# Mutations in a minibinder against flagellar protein FliJ

The binder covers a largely helical surface of the flagellar protein FliJ, where a nonpolar patch is bordered by charged side chains.

Target sequence: MTALDQLVRVHRWNLDEKRQKLAELERLRERLVGNISVLDAELQREKEVAAVSDVTSIALPAFIRATLERRKKIEESVAEVDRSIAAARDEITDAFQEFKKYETAHGNHQRREAQKHSKREQAVADEIGLELHRRQVASGS

Starting binder, 94 residues in four helices: SEAEIKQLLEEADIRLKKFGKVIDKLPGLSPEAVEVLKAVLKAREKSRKAGDPRVFYKDARKILEKYADSKDPQVRGLLARLKSFLDKMEPLLN

Structure prediction before any mutation:
Amino acid sequence: MTALDQLVRVHRWNLDEKRQKLAELERLRERLVGNISVLDAELQREKEVAAVSDVTSIALPAFIRATLERRKKIEESVAEVDRSIAAARDEITDAFQEFKKYETAHGNHQRREAQKHSKREQAVADEIGLELHRRQVASGS
Amino acid sequence: SEAEIKQLLEEADIRLKKFGKVIDKLPGLSPEAVEVLKAVLKAREKSRKAGDPRVFYKDARKILEKYADSKDPQVRGLLARLKSFLDKMEPLLN
């Protein structure tokens, strides 16, 4: 295993780590947006109950204020997660460029080694052919 | 939207003002049921002035405790509805 092999593996691992972090952030964002949907649905149900209940009608303004406070906090969390997602995407871009740099260097190295091997095989085959020709000439008939 | 929510709060305030003016005159309410409704209205007004829904929640829980042993069917019905409301409100306040 060459130093280039090790560098490709390290940078692939680093890239995969960054991708996993982004996926975690995206799942978190999805949950937070779902929580907003739940809040909106709960408020709608309480408005419907308030239409037929004197206690709920009196209490509804406090429920509305509590819902708005919670919704605002969740929206602030979504904004924070969106900033983290943007940063994570930038890290993935950088990690991908590093990985490709070493993958390309490794590919170039492998092609050079294969080319060297092919030239040696041709040189050996040429040498065998010359020797067989020499033996045919010397034993000639 | 913000505008729709502001309108809902204004409509609720108008409804509550009308209700507060006539609560003592409503036929069919027991004196204890009137007491409970007035206490809930007072908790709502206190919360409105403070701009803090936790003020309503705290005072409303005290109302549940104060009247917990009432045998009046009207009061029991009001407390059941109030308790159901407060249980739904609690997660929003954390």
């Amino acid at each position: 295993m060459t130093a280039l092999d090790q560098l490709v593996r390290v940078h692939r691992w680093n890239l995969d780590e960054k991708r996993q972090k982004l996926a975690e952030l995206e799942r978190l964002r999805e949950r937070l947006v779902g929580n907003i949907s739940v809040l909106d649905a709960e408020l709608q149900r309480e408005k419907e109950v308030a239409a037929v209940s004197d206690v709920t009608s009196i209490a509804l303004p406090a429920f509305i204020r509590a819902t708005l406070e919670r919704r605002k906090k969740i929206e602030e969390s979504v904004a924070e997660v969106d900033r983290s997602i943007a940063a994570a995407r930038d890290e993935i871009t950088d990690a991908f460029q590093e990985f490709k740099k070493y993958e390309t260097a490794h590919g170039n190295h492998q092609r050079r080694e294969a080319q060297k091997h092919s030239k040696r095989e041709q040189a050996v085959a040429d040498e065998i052919g010359l020797e067989l020709h020499r033996r045919q000439v010397a034993s000639g008939s | 939207s913000e505008a729709e929510i502001k309108q809902l709060l204004e409509e609720a305030d108008i409804r509550l003002k009308k209700f507060g003016k006539v609560i003592d005159k409503l036929p069919g309410l027991s004196p204890e049921a009137v007491e409970v409704l007035k206490a809930v209205l007072k908790a709502r007004e206190k919360s409105r002035k403070a701009g803090d829904p936790r003020v309503f929640y705290k005072d409303a829980r005290k109302i549940l405790e104060k009247y917990a042993d009432s045998k009046d069917p009207q009061v029991r019905g009001l407390l059941a509805r109030l308790k159901s409301f407060l249980d739904k409100m609690e997660p929003l306040l954390n």

All structures and effects come from comparing computed models, not from measurement.

Initially, binder helices 1 and 2 surround target Ile58 and Pro61, helix 3 crosses target Ala62, and helix 4 runs over target Val55, Phe63 and Ala66. Below, target residues are labelled as such; all others belong to the binder.

## L9W and M89R

Per the model, binding after L9W and M89R moves sharply downward from the starting design. Leu9 rests on target Pro61 and Ile64, and Met89 on target Ala62 and Phe63, whereas the variant cannot be placed reliably. Added bulk at one nonpolar site, or charge at the other, may be responsible.

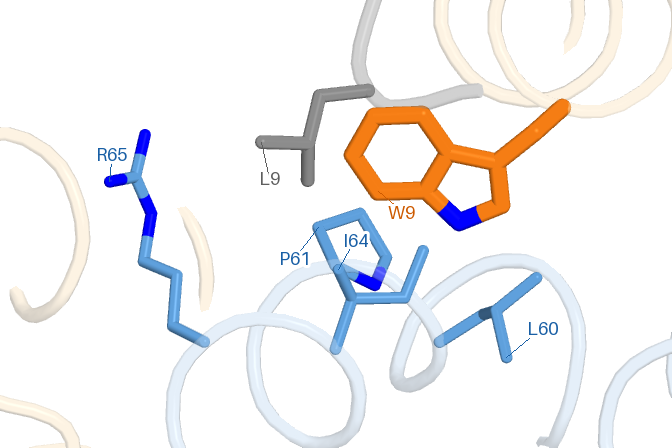
L9W overlaid on the earlier pose near target Pro61 and Ile64, with the old side chain gray, the new orange and target residues blue. Each close-up shows one of several predicted models, with close polar atoms joined by dashes; the text goes by what most predictions agree on, which may be fewer bonds.

## L8S and K46R

L8S with K46R likely favors complex formation. Leu8 only leans against target Lys47, while Ser8 hydrogen-bonds to it, plausibly a better match for a charged neighbor. Position 46 has no persistent target contact before or after, though neither mutation is tested alone. This variant becomes the working design.

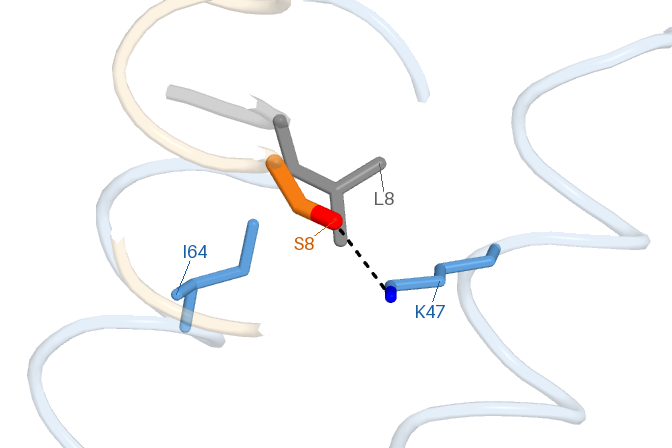
L8S beside target Lys47 and Ile64.

## M89I and L92E

For M89I with L92E, predicted binding is much lower. Met89 and Leu92 together cover target Ala62, Phe63 and Ala66, and the variant has no dependable binding geometry. Burying glutamate there would be costly, and β-branched isoleucine may fit less readily than flexible methionine.

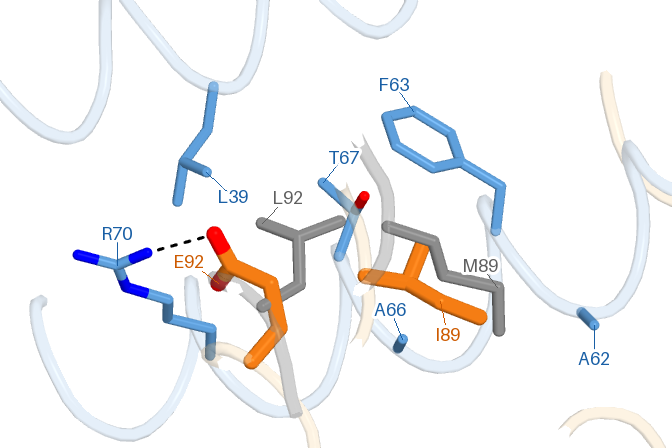
M89I and L92E near target Ala62, Phe63 and Ala66.

## D13N and F85M

With D13N and F85M installed, the design is expected to be a superior binder. Asp13 only grazes target Pro61 and Arg65, while neutral Asn13 settles against the proline. Met85 keeps the contacts of Phe85 with target Ala59 and Phe63 but gives up target Thr56 and Leu60. Less charge or more flexibility may ease packing. Both mutations join the working design.

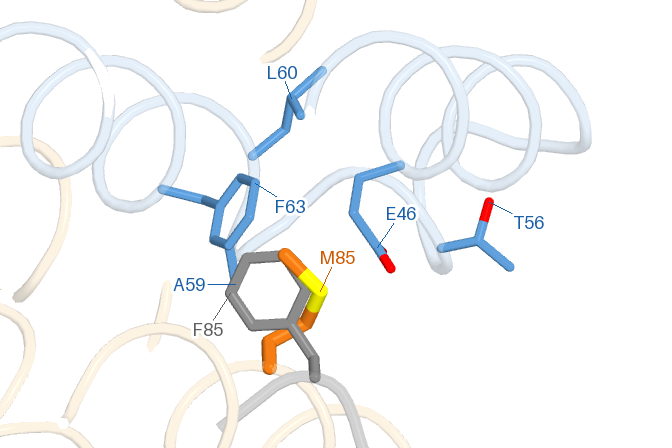
F85M among target Thr56, Ala59, Leu60 and Phe63.

## I5M, L9R, L78Y and L93N

Modelled binding after I5M, L9R, L78Y and L93N falls far below that of the working design. Beforehand, Ile5 meets target Leu43, Leu68 and Arg71, Leu9 covers target Pro61 and Ile64, Leu78 brushes target Val55, and Leu93 meets target Ala66. No credible arrangement emerges afterward. Polar groups at 9 and 93 are plausible causes, but the four effects cannot be separated.

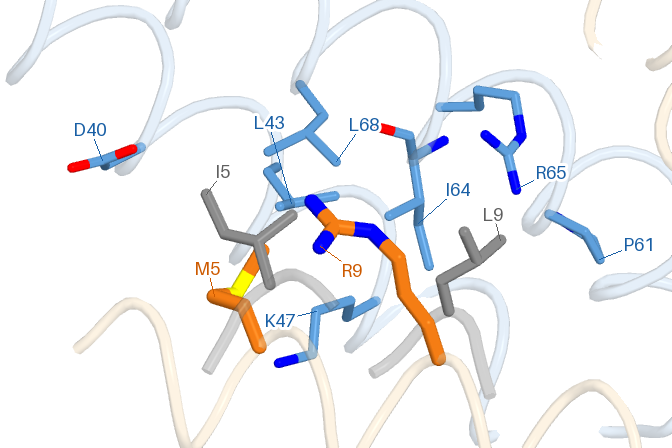
I5M and L9R overlaid on the earlier pose near target Leu43, Pro61, Ile64 and Leu68.

## R81E and L92Q

R81E with L92Q is predicted to strongly disfavor complex formation. Arg81 forms a salt bridge with target Glu46 and hydrogen-bonds to the backbone of target Thr56; Leu92 lies against target Phe63, Ala66, Thr67 and Arg70. The variant's placement is uncertain. Glu81 may repel the target glutamate, while Gln92 brings an amide to a mostly nonpolar site.

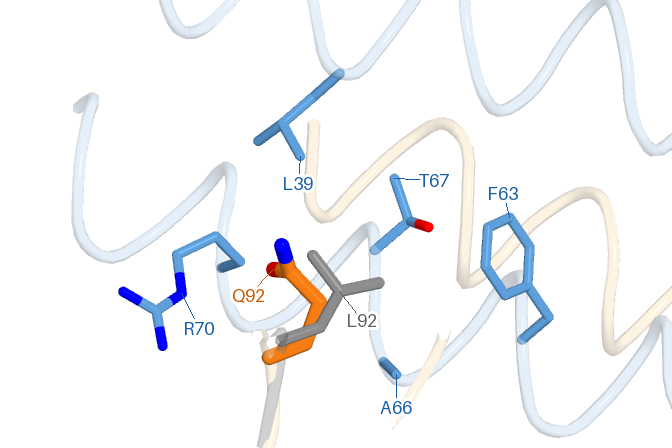
L92Q overlaid on the earlier pose near target Phe63, Ala66, Thr67 and Arg70.

## R15K and F56L

For R15K with F56L, computed binding is roughly steady. Lys15 loses the salt bridge from Arg15 to target Asp54 and its hydrogen bonds to the backbone of target Ala50 and Ser53. Leu56 keeps target Ala62 but releases target Ala59. Those contacts appear dispensable, or offset by new packing elsewhere on target Val55 and Ile58. Neither mutation is kept.

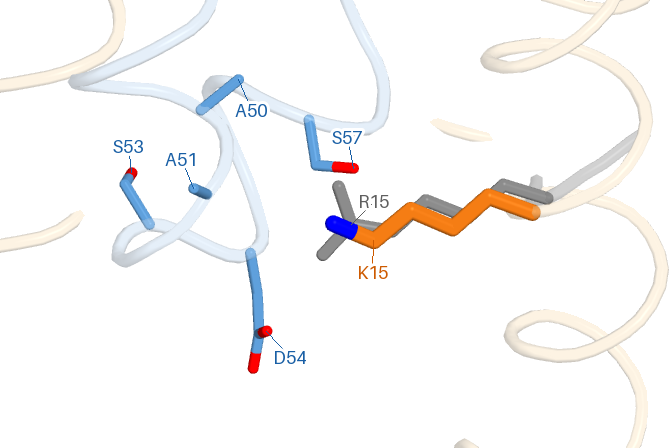
R15K near target Ala50, Ser53 and Asp54.

## R15S and F56T

With R15S and F56T installed, the design is predicted to be a far inferior binder. Ser15 has no lasting target contact, and Thr56 retains only target Ala62. These losses resemble those of the preceding variant, so contacts alone do not explain the gap. Small polar threonine may support the binder's own packing less well than leucine or phenylalanine.

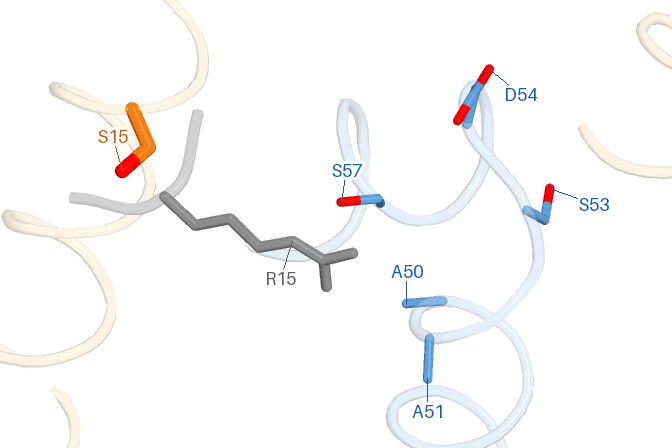
R15S near target Ala50, Ser53 and Asp54.

## N13K, L16H, L37H and N94V

Per the model, binding after N13K, L16H, L37H and N94V moves neither appreciably up nor down. Lys13 trades packing on target Pro61 for proximity to like-charged target Arg65. His16 disengages from target Ser57, Ile58 and Pro61, His37 only skims target Val55 and Ile58, and Val94 loses a backbone hydrogen bond to target Arg70. New packing by Phe19, Val40 and Leu41 may compensate. The working design is unchanged.

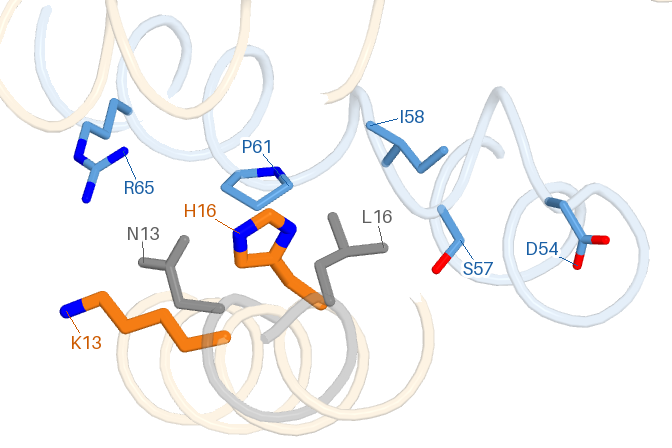
L16H and N13K near target Ile58, Pro61 and Arg65.

## M89Q and L92A

M89Q with L92A likely disfavors complex formation, by a wide margin. Both original side chains touch target Phe63, and the model finds no convincing complex without them. Glutamine adds polarity and alanine removes volume, probably eroding the hydrophobic cover over that ring.

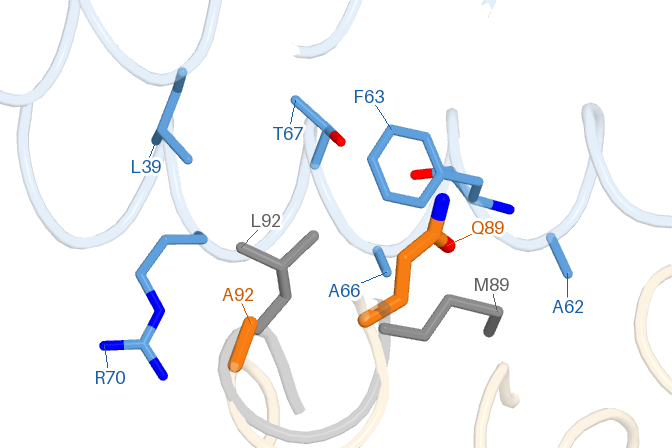
M89Q and L92A overlaid on the earlier pose near target Ala62, Phe63 and Ala66.

## F19D and F56W

For F19D with F56W, predicted binding is lower. Phe19 lies against target Asp54, whereas Asp19 merely grazes target Ser57, perhaps because the two carboxylates repel. Trp56 preserves contact with target Ala59 and Ala62, although its bulk could also carry a cost.

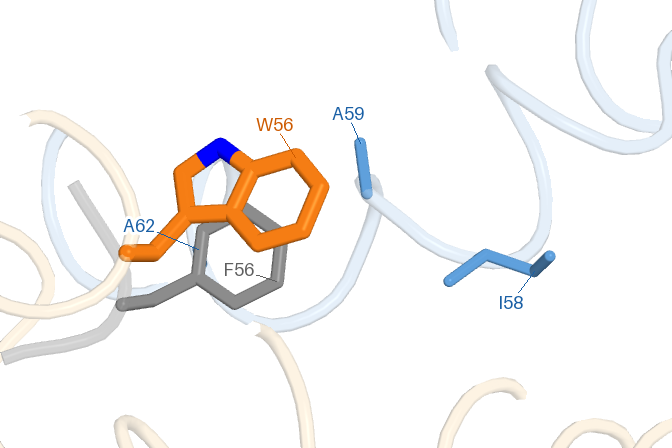
F56W beside target Ile58, Ala59 and Ala62.

## F56G and M89Y

With F56G and M89Y installed, a much poorer binder is expected. Phe56 and Met89 both touch target Ala62, and the variant lacks a well-defined bound position. Glycine removes packing and may destabilize helix 3, while tyrosine may crowd target Phe63.

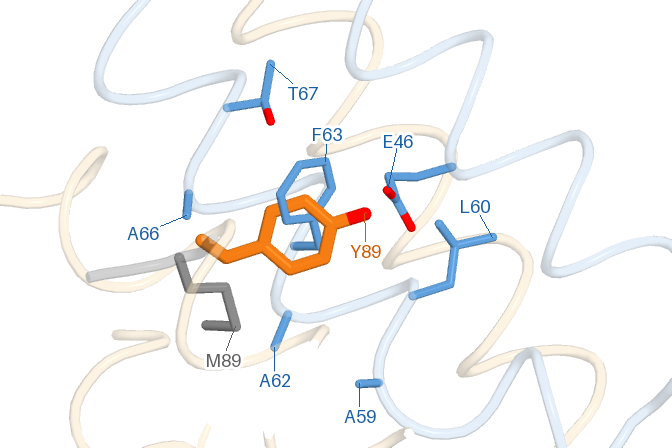
M89Y overlaid on the earlier pose near target Ala59, Ala62 and Phe63.

## E2D and L16F

Modelled binding after E2D and L16F stays about level with the working design. The shorter Asp2 loses a salt bridge to target Lys72 but also escapes like-charged target Glu75. Phe16 keeps target Ile58 while leaving target Ser57 and Pro61. Both positions seem tolerant, and neither mutation is carried forward.

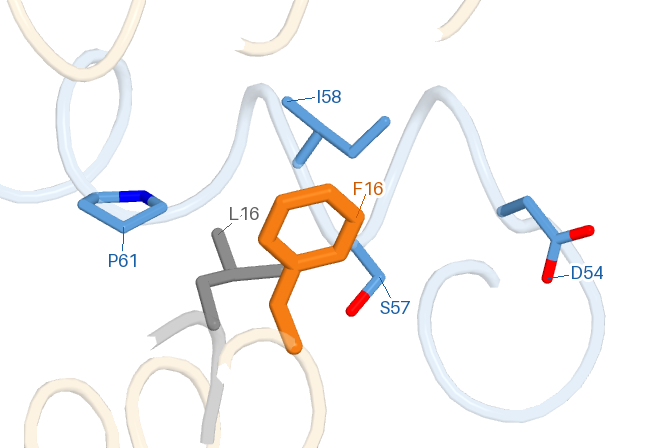
L16F near target Ser57, Ile58 and Pro61.

## S8F and L92V

S8F with L92V is predicted to greatly disfavor complex formation. Phe8 gains packing on target Leu60 and Ile64 but forfeits the hydrogen bond to target Lys47. Val92 reaches only target Ala66, losing target Phe63, Thr67 and Arg70. Either loss could outweigh the added contact.

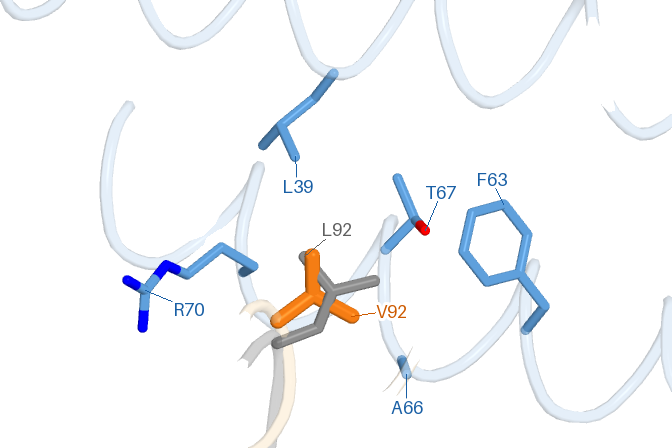
L92V near target Phe63, Ala66, Thr67 and Arg70.

## R54E and M89F

For R54E with M89F, computed binding is lower. Arg54 pairs with target Glu69, while Glu54 finds no stable partner despite nearby target Lys73. Phe89 retains target Ala62 and Phe63 and adds target Ala66. The lost salt bridge is a plausible cause, though a cost from the rigid ring cannot be excluded.

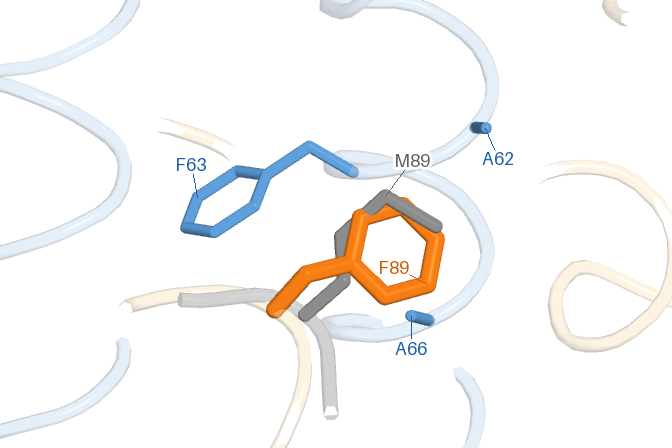
M89F beside target Ala62, Phe63 and Ala66.

## L16V, F19L, L41V and P91K

With L16V, F19L, L41V and P91K installed, the design is expected to prove a superior binder. Val16 keeps target Ile58 and Pro61, Leu19 adds target Ile58 to its contact with target Asp54, and Val41 reaches target Ile58 where Leu41 had lost contact. Smaller aliphatic groups may fit more closely around this isoleucine. Lys91 loses a backbone hydrogen bond to target Arg70, but replacing proline may benefit helix 4. All four are retained, with their individual contributions unresolved.

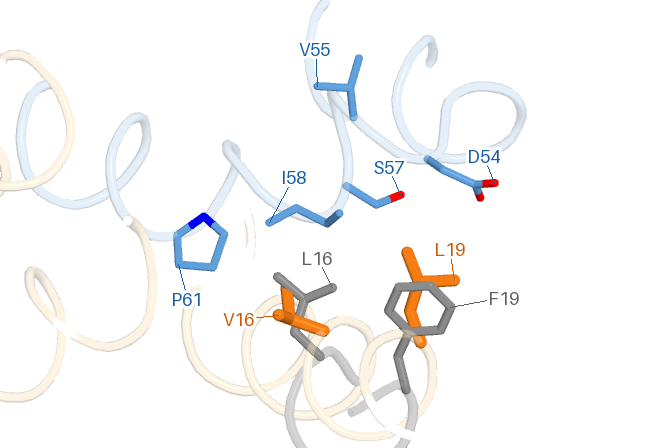
L16V and F19L near target Asp54, Ile58 and Pro61.

## L8S, D13N, L16V, F19L, L41V, K46R, F85M and P91K combined

The best design carries these eight mutations. Its interface is modelled with confidence, and its predicted binding is far better than at the start.

Final sequence: SEAEIKQSLEEANIRVKKLGKVIDKLPGLSPEAVEVLKAVVKARERSRKAGDPRVFYKDARKILEKYADSKDPQVRGLLARLKSMLDKMEKLLN

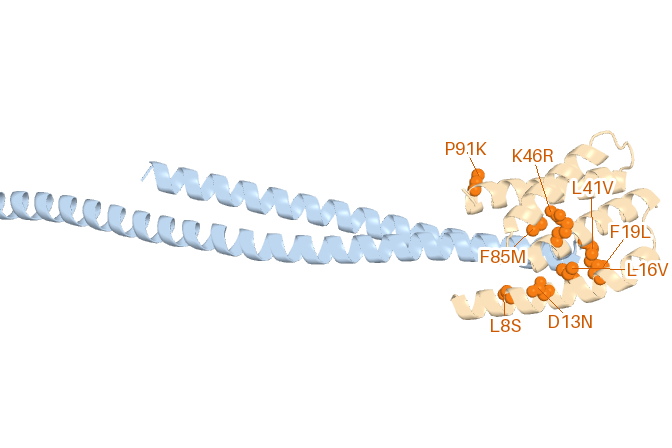
The final complex, with the target pale blue, the binder pale orange and the mutated side chains as orange spheres.

The predictions favor nonpolar coverage of two neighboring target patches. Met85, Met89 and Leu92 cover target Phe63, with a sizeable hydrophobic residue at 56, phenylalanine or leucine, over target Ala62. Compact aliphatic side chains at 16, 19, 37, 40 and 41 surround target Ile58, while Leu9 covers target Pro61 and Ile64. At the rim, the models favor complementary polar partners: Ser8 for target Lys47, Arg54 for target Glu69 and Arg81 for target Glu46. Positions 2 and 16 appear more forgiving.

Because the mutations come in groups, the cautions are inferences. The predictions argue against charge or great bulk at 9, small residues at 56, shorter or polar residues at 92, and charge reversal at 54 or 81. Every variant that replaces Met89 also fares worse in the model, leaving flexible, nonpolar methionine as the best-supported choice there.